# Antibody Fv variants against a DUF306 domain-containing protein

Target, a DUF306 domain-containing protein from Actinomycetes (possibly a single domain of it): MSWHWRLEGPDGATIEPSSLGVESPPSESQGDAESWLGENWRDLLDRGVATVTLFDDDREVYGPMGLAAP

Starting antibody Fv: VH: EVQLVESGGGLVQPGGSLRLSCAASGFTFSKHVMNWVRQAPGKGLEWVGEIRVKSKSYTTHYAESVKGRFTISRDDSKNSLYLQMNSLKTEDTAVYYCAREKIEFDGGPSLHVLLDPWGQGTTVTVSS VL: DIVMTQTPLSLSVTPGQPASISCKSSQSGLADVIAKYLNWVLQKPGQSPQRLIYEVSKRDSGVPDRFSGSGSGTDFTLKISRVEAEDVGVYYCMQALRHPTFGQGTKLEIK

Here is the predicted structure of the unmutated complex.
Amino acid sequence: MSWHWRLEGPDGATIEPSSLGVESPPSESQGDAESWLGENWRDLLDRGVATVTLFDDDREVYGPMGLAAP
Amino acid sequence: EVQLVESGGGLVQPGGSLRLSCAASGFTFSKHVMNWVRQAPGKGLEWVGEIRVKSKSYTTHYAESVKGRFTISRDDSKNSLYLQMNSLKTEDTAVYYCAREKIEFDGGPSLHVLLDPWGQGTTVTVSS
Amino acid sequence: DIVMTQTPLSLSVTPGQPASISCKSSQSGLADVIAKYLNWVLQKPGQSPQRLIYEVSKRDSGVPDRFSGSGSGTDFTLKISRVEAEDVGVYYCMQALRHPTFGQGTKLEIK
Repeated sequence: MSWHWRLEGPDGATIEPSSLGVESPPSESQGDAESWLGENWRDLLDRGVATVTLFDDDREVYGPMGLAAP
Repeated sequence: EVQLVESGGGLVQPGGSLRLSCAASGFTFSKHVMNWVRQAPGKGLEWVGEIRVKSKSYTTHYAESVKGRFTISRDDSKNSLYLQMNSLKTEDTAVYYCAREKIEFDGGPSLHVLLDPWGQGTTVTVSS
Repeated sequence: DIVMTQTPLSLSVTPGQPASISCKSSQSGLADVIAKYLNWVLQKPGQSPQRLIYEVSKRDSGVPDRFSGSGSGTDFTLKISRVEAEDVGVYYCMQALRHPTFGQGTKLEIK
């Protein structure tokens, strides 16, 4: 399974991790994906990411989750 | 089960050096940003510094009051965090805590950032 | 650094009476973000700090509902509706948006 985050800006536009200079390799588990977010959330926030949504392949697991206060 | 244990505190003269250790267990140490926080006698909590993980090149940041004198390091193979304190001053007298940055997810749209757990602390006394 | 300023620094309260603690963050440019990462911690006598409230108003597991948090922007408040003897300790506001910084602490004592 390929667990990953969809990153979105304040306007809801999808942001590719590579455009931010952030490596986001697919994860083998939900736990690994969540660990990746724990390592990177401040960098994402500082670089303009407003929300993150967790996917298992094409299935939305949860989100969008805000990195800033609503 | 998740536990942090500090050690290495003691009495030291101004200008001296001391190295603190923090032993971690019950979690994957290598995946967490780690912090040192201190508390002078009768005073509040003061953040001392942090060290990030390997994917962030173990980058460190320090409070201005200790910058240039203190060095944080970690050994992920030993689940250990260290604080090297040089050029100690009487105002460095404090209980020193290590604390894990924890990212909590409640299985939904909420992310929470906190320090948990904290160790029991180790006492450093700097006096003539 | 984000500076957290607490008032009052000390409270002496009769059991059953309310208590209120104010916390204000610096850097008004972070007002739209800091609440997400605003925590309250309690340090009971002889113990390490422990989480009480996170994200301004959400109580940690096992925290009684007489504790409530509120606020937005850069201004935050912790309230205890009816102080109990076991509430004695030092209360800190803390932000985790950047590296952690703490208010000066508010020592709660029982009269």

Binder residues carry H: (heavy chain) or L: (light chain) and are numbered sequentially along each chain; target residues have no prefix. The site comprises a helical stretch from Asp32 to Asp46, strand residue Tyr62, and the following loop through Ala69. CDR-H3 and CDR-L1 cover a nonpolar surface that includes Leu37, Trp41, Met65 and Leu67, while binder side chains form salt bridges with Arg42, Asp43 and Asp46.

All structures and binding outcomes here are computational predictions, and none has been measured. Each trial is compared with the reference, the best design up to that point.

## Trial 1

The swap is H:isoleucine 103 to arginine, in CDR-H3, where the isoleucine rests against Gly38 and Trp41. The variant is predicted to bind worse. It cannot be placed reliably on the target, but a long, charged side chain probably suits this nonpolar patch poorly.

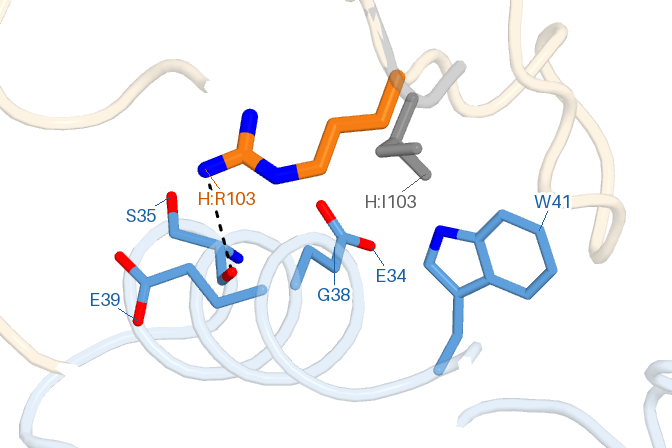
H:isoleucine 103 (gray) to arginine (orange), with target residues Glu34, Ser35, Gly38, Glu39 and Trp41 in blue. Here and below, any dashes link polar atoms that lie close in one sampled model; the text goes by what most predictions agree on, which may be fewer bonds.

## Trial 2

In CDR-L1, L:aspartate 32 to glutamate alters a residue whose backbone hydrogen-bonds to that of Ala69. Predicted binding is about the same, and the reference stays. The bond persists, and L:Lys36 gains contact with Ala68. A main-chain interaction plausibly depends little on side-chain length.

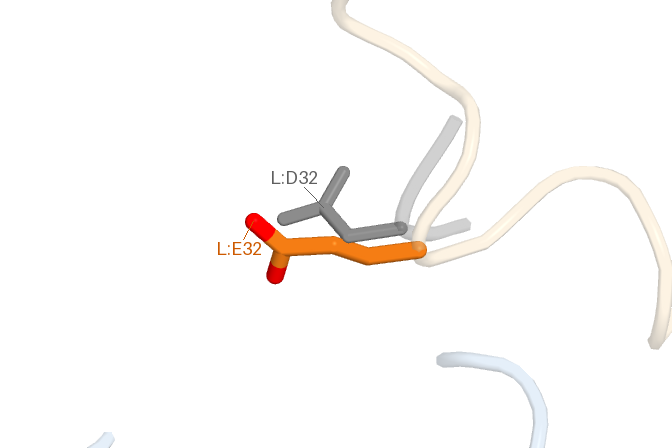
L:aspartate 32 to glutamate, with no target residue near enough to draw.

## Trial 3

This trial combines H:glycine 108 to methionine with L:tyrosine 37 to tryptophan. The CDR-H3 glycine grazes Tyr62 and Met65; the CDR-L1 tyrosine lies against Trp41 and Leu67 and hydrogen-bonds to the Leu67 backbone. The pair comes out far behind in the prediction and yields no dependable structure of the complex. Added bulk may be responsible, though this trial cannot separate the swaps.

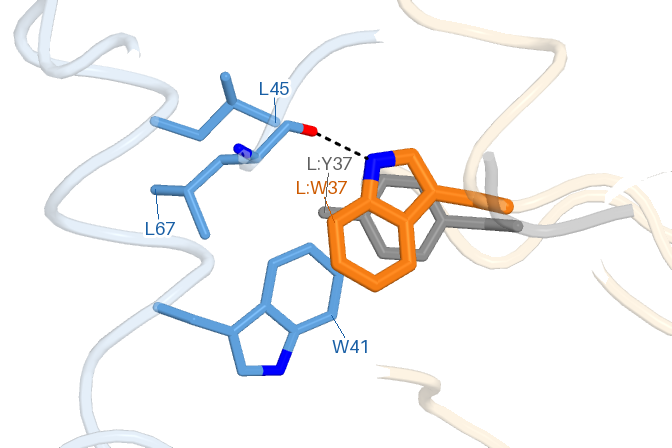
L:tyrosine 37 to tryptophan, with Trp41, Leu45 and Leu67.

## Trial 4

L:valine 33 to isoleucine enlarges a CDR-L1 side chain that contacts Leu45 and Ala68. The prediction is roughly level, so valine stays. Isoleucine keeps only the Ala68 contact, while H:Lys56 settles against Asn40. The extra carbon seems to add no useful packing.

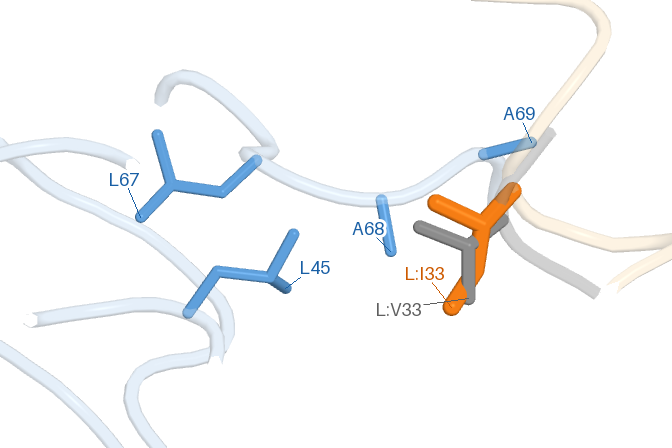
L:valine 33 to isoleucine, with Leu45, Leu67, Ala68 and Ala69.

## Trial 5

The swaps are H:glycine 108 to phenylalanine and, in CDR-L1, L:lysine 36 to valine. The glycine skims Tyr62 and Met65, and the lysine skims Gly66 through Ala69. Predicted binding hardly changes, and neither swap is kept.

H:Phe108 only brushes Met65, while L:Val36 sits against Ala68 and Ala69. H:Leu111 gains a backbone hydrogen bond with Gly66 and contact with Leu67, and H:Lys56 leans on Asn40, but H:Ile103 leaves Gly38. Gains and losses may offset each other.

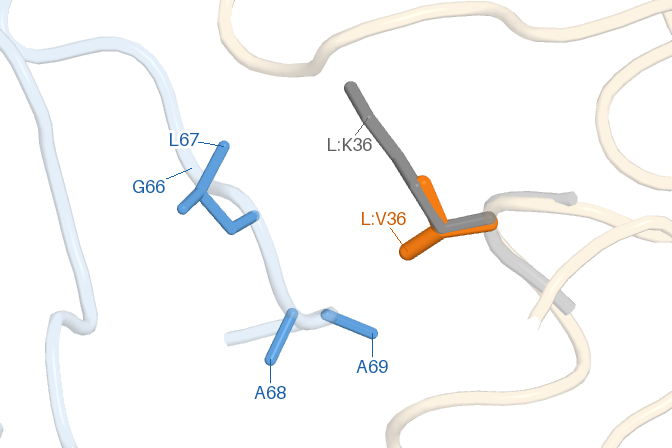
L:lysine 36 to valine, with Gly66, Leu67, Ala68 and Ala69.

## Trial 6

H:valine 113 to aspartate replaces a CDR-H3 side chain lying against Trp41. This variant is predicted to bind far worse, and its placement is uncertain. A likely cause is the cost of stripping water from a carboxylate to bury it beside the indole ring.

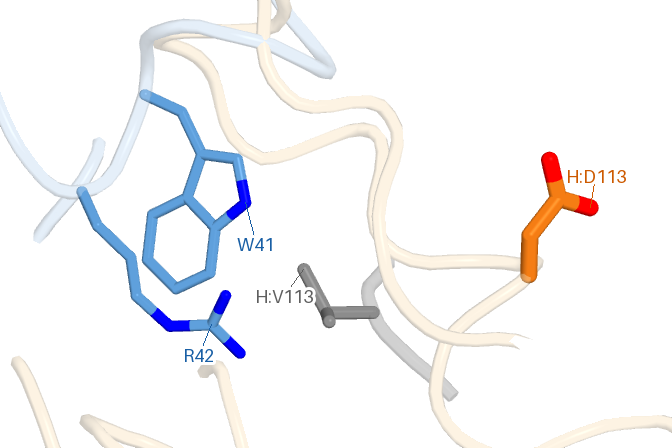
H:valine 113 to aspartate, laid onto the earlier design's pose, with Trp41 and Arg42.

## Trial 7

H:proline 109 to tyrosine changes a CDR-H3 residue in marginal contact with Pro64 and Met65. The variant comes out ahead in the prediction and becomes the reference. Tyrosine itself only grazes Met65, and L:Lys36 gains contact with Ala68. Because proline restricts the backbone, its removal may let the loop sit more comfortably.

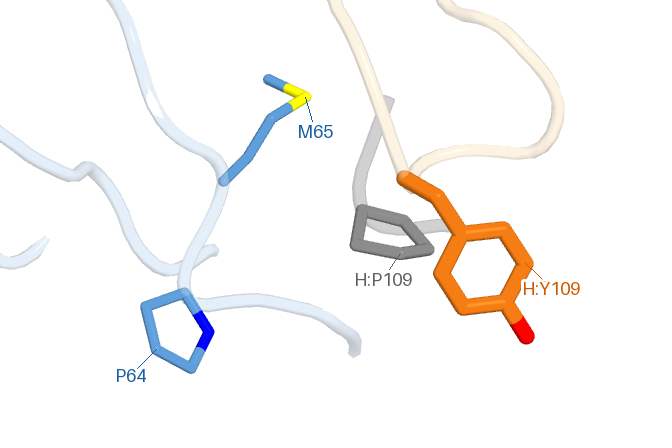
H:proline 109 to tyrosine, with Pro64 and Met65.

## Trial 8

The swap is L:aspartate 32 to isoleucine; in the current reference, the aspartate just reaches Ala69. The prediction shows no real difference, and aspartate stays. Isoleucine lightly touches Ala68 and Ala69, suggesting that this side chain is too peripheral for its charge to matter much.

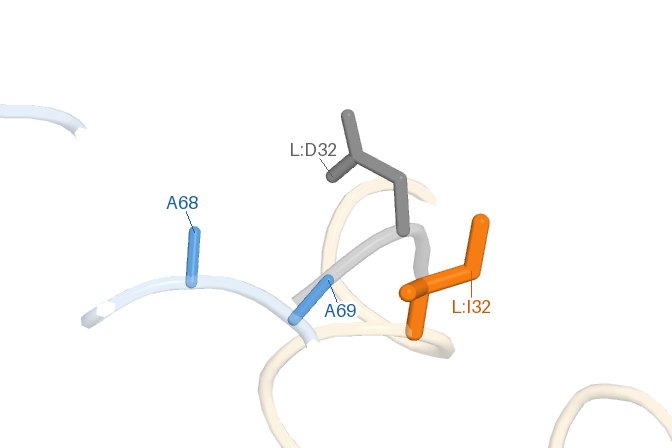
L:aspartate 32 to isoleucine, with Ala68 and Ala69.

## Trial 9

In CDR-L3, L:alanine 96 to leucine alters a residue that hydrogen-bonds to Arg42 through its backbone. The variant is predicted to bind about equally and is set aside. The bond survives, presumably because it needs no particular side chain. Other contacts shift both ways: H:Phe105 gains Tyr62, for example, while H:Leu111 loses Leu37 and Trp41.

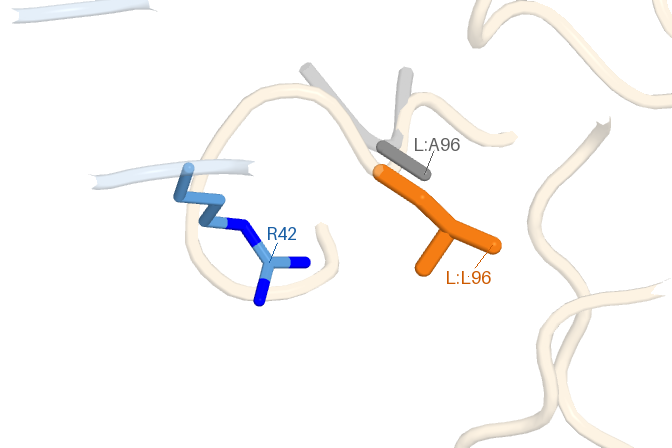
L:alanine 96 to leucine, with Arg42.

## Trial 10

L:arginine 98 to phenylalanine replaces a CDR-L3 residue with a salt bridge to Asp46 and a backbone hydrogen bond to Arg42. It comes out behind in the prediction. Phenylalanine makes only a glancing contact with Arg42, and the bridge from H:Arg52 to Asp43 also disappears. Lost charge pairing at this acidic end of the helix is the probable cost.

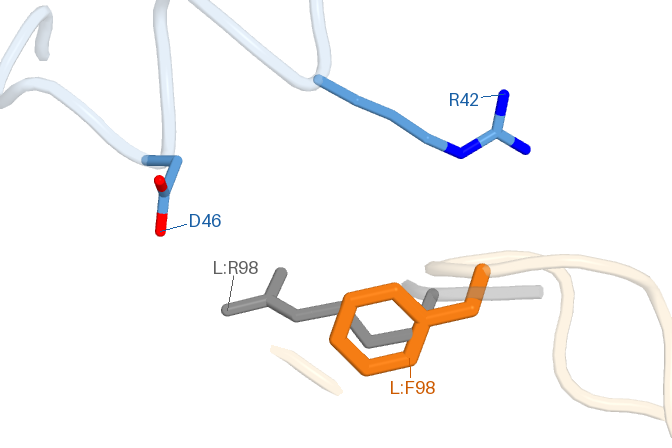
L:arginine 98 to phenylalanine, with Arg42 and Asp46.

## Trial 11

H:isoleucine 103 to valine accompanies H:tyrosine 109 to glutamine. The isoleucine rests on Gly38, and the tyrosine brushes Met65. The combination is predicted to bind better, and both swaps enter the reference.

The new residues keep those same contacts, while H:Lys31 gains contact with Ser35. Valine may fit the helix more easily, and glutamine may suit an exposed position, but neither can be credited alone.

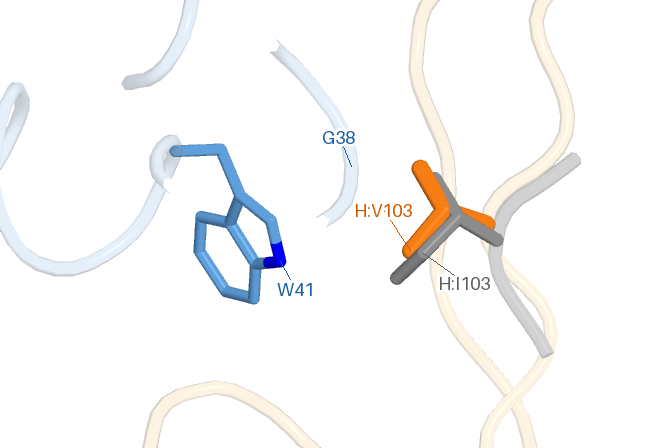
H:isoleucine 103 to valine, with Gly38 and Trp41.

## Trial 12

H:glutamate 101 to tyrosine changes the CDR-H3 salt-bridge partner of Arg42. The prediction puts this variant behind. Tyrosine packs against and hydrogen-bonds to both Trp41 and Arg42, and H:Glu50 now pairs with Arg42. However, the backbone bonds from L:Asp32 to Ala69 and L:Ala96 to Arg42 are lost, as is the contact of H:Lys31 with Ser35. The ring may win its own contacts by unsettling others.

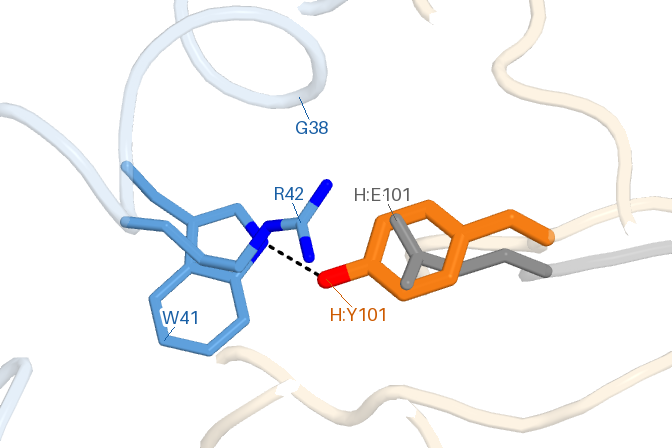
H:glutamate 101 to tyrosine, with Gly38, Trp41 and Arg42.

## Trial 13

L:tyrosine 37 to tryptophan is now tested alone; the tyrosine contacts Trp41 and Leu67 and bonds to the Leu67 backbone. The variant is predicted to bind far worse. Tryptophan retains these interactions, although H:Lys31 loses its salt bridge with Asp32 and contact with Ser35. The larger ring may shift the binder, but the local contacts do not explain so large a drop.

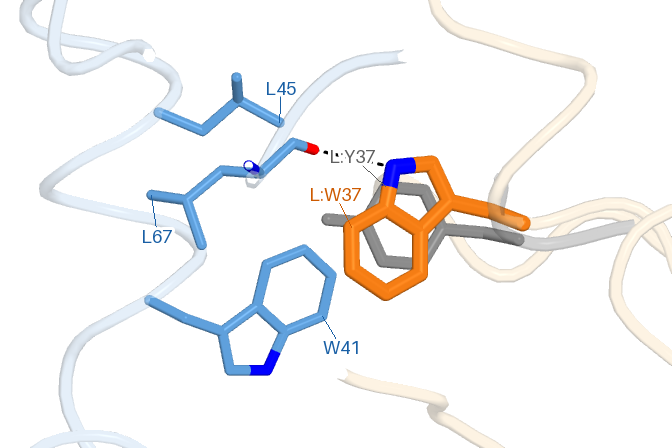
L:tyrosine 37 to tryptophan, beside Trp41, Leu45 and Leu67.

## Trial 14

H:glycine 108 to threonine adds a side chain where the loop skims Tyr62, Gly63 and Met65. It comes out behind in the prediction. Threonine finds no lasting target contact; H:Leu111 gains Met65, and H:Lys31 loses Ser35. This version of the loop may benefit from glycine's flexibility.

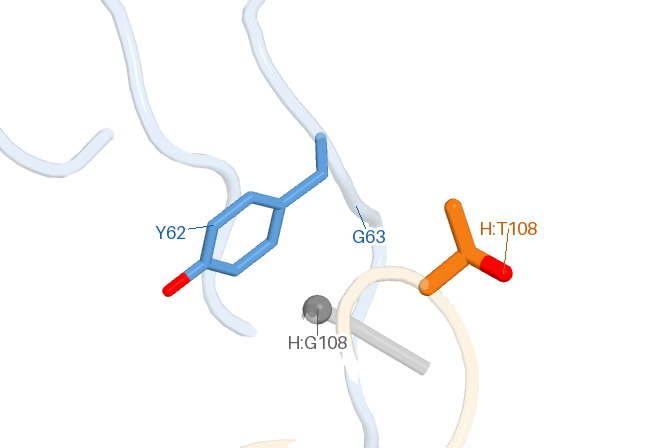
H:glycine 108 to threonine, with Tyr62 and Gly63 and the old binder laid onto the new pose.

## Trial 15

H:glycine 108 to lysine changes the same residue, lightly touching Tyr62, Gly63 and Met65. The variant is predicted to bind worse. Lysine lies against Tyr62, but H:Lys31 again loses Ser35. The new contact may not repay a change in loop shape. Glycine is not necessarily required, since phenylalanine is tolerated in trial 5, alongside another swap and in an earlier version of the loop.

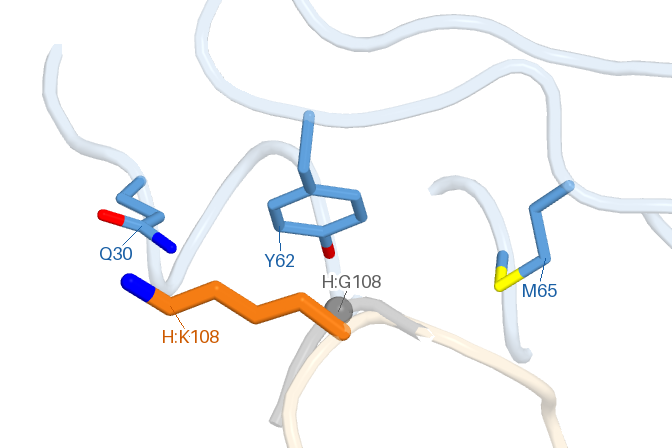
H:glycine 108 to lysine, with Gln30, Tyr62 and Met65.

## Trial 16

This trial pairs H:arginine 52 to asparagine, in CDR-H2, with H:valine 113 to leucine. The arginine forms a salt bridge with Asp43, and the valine contacts Trp41. Together they come out far behind in the prediction. Asparagine has no stable target partner, leucine stays on Trp41, and H:Leu111 gains Met65. The lost bridge, crowding at Trp41, or both could be responsible.

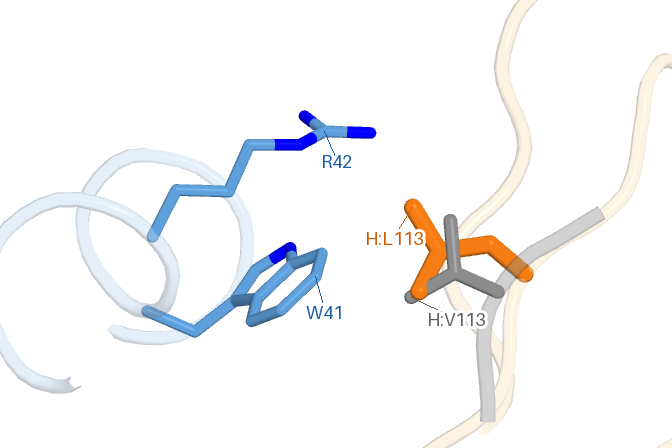
H:valine 113 to leucine, with Trp41 and Arg42.

## Trial 17

In CDR-H1, H:valine 33 to leucine alters a residue with no consistent target contact. The variant is predicted to bind better and becomes the reference. Leucine just reaches Arg42, and on the other chain L:Val33 gains contact with Leu45. The longer side chain may fill space near Arg42, though so light a contact is only a partial explanation.

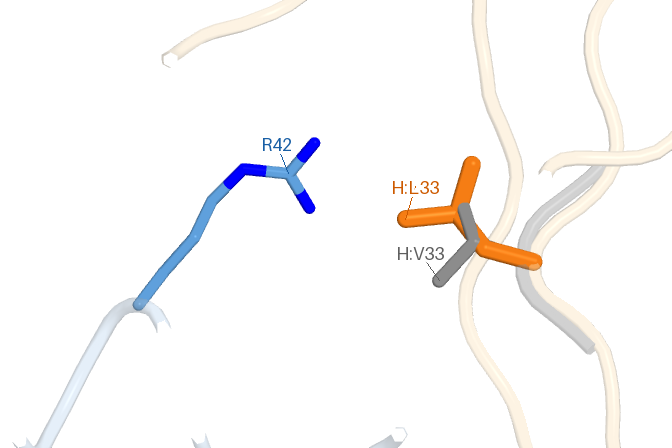
H:valine 33 to leucine, with Arg42.

## Trial 18

L:tyrosine 37 to tryptophan is applied to the updated reference, where tyrosine still contacts Trp41 and Leu67 and bonds to the Leu67 backbone. The variant comes out far behind in the prediction. Those interactions persist, H:Arg52 gains bonds to Asp43 and the Glu39 backbone, and H:Phe105 reaches Trp5, while L:Val33 loses Leu45. The contacts again leave the drop unexplained; the indole may simply be too bulky here.

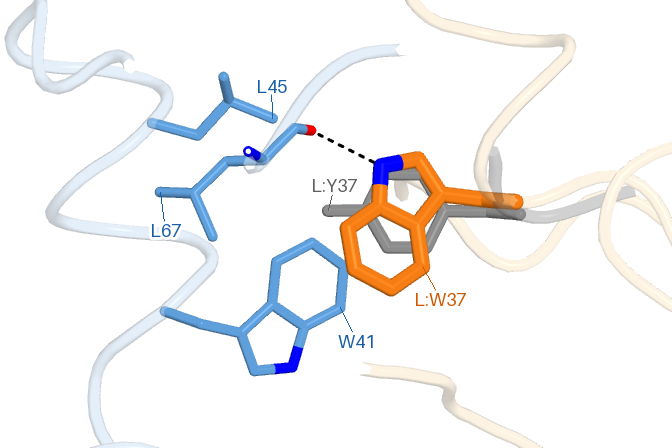
L:tyrosine 37 to tryptophan, shown with Trp41, Leu45 and Leu67.

## The best design and what the target favors

The trial 17 design ranks highest and is predicted to bind far better than the start, with a confidently modelled interface. It carries H:valine 33 to leucine, H:isoleucine 103 to valine and H:proline 109 to glutamine.

Final sequence: VH: EVQLVESGGGLVQPGGSLRLSCAASGFTFSKHLMNWVRQAPGKGLEWVGEIRVKSKSYTTHYAESVKGRFTISRDDSKNSLYLQMNSLKTEDTAVYYCAREKVEFDGGQSLHVLLDPWGQGTTVTVSS VL: DIVMTQTPLSLSVTPGQPASISCKSSQSGLADVIAKYLNWVLQKPGQSPQRLIYEVSKRDSGVPDRFSGSGSGTDFTLKISRVEAEDVGVYYCMQALRHPTFGQGTKLEIK

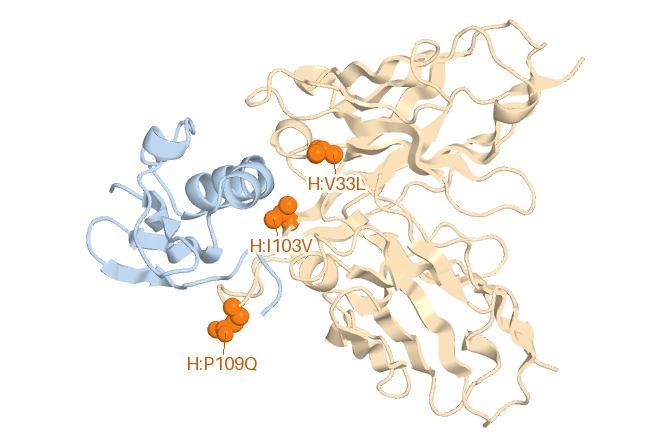
The final complex, with the target pale blue, the binder pale orange and side chains that differ from the start as orange spheres.

The predictions favor a closely fitted nonpolar center: compact H:Val103 on Gly38, H:Val113 on Trp41, and L:Tyr37 against Trp41 and Leu67. H:Phe105 and H:Leu111 extend this surface over Leu37, though neither is varied. Around the center, they favor complementary charges, with H:Glu101 facing Arg42 and L:Arg98 facing Asp46. The model also pairs H:Lys56 with Asp43 and H:Lys31 with Asp32, both untested.

At the margins, the predictions prefer leucine at H:33, tyrosine or glutamine over proline at H:109 (glutamine being tested only with H:Val103), and glycine over threonine or lysine at H:108. L:32 and L:96 engage the target through their backbones and tolerate the swaps tried. The changes to avoid are charge at H:103 or H:113, aromatic rings in place of the salt bridges at H:101 and L:98, tryptophan at L:37, and H:Asn52 combined with H:Leu113.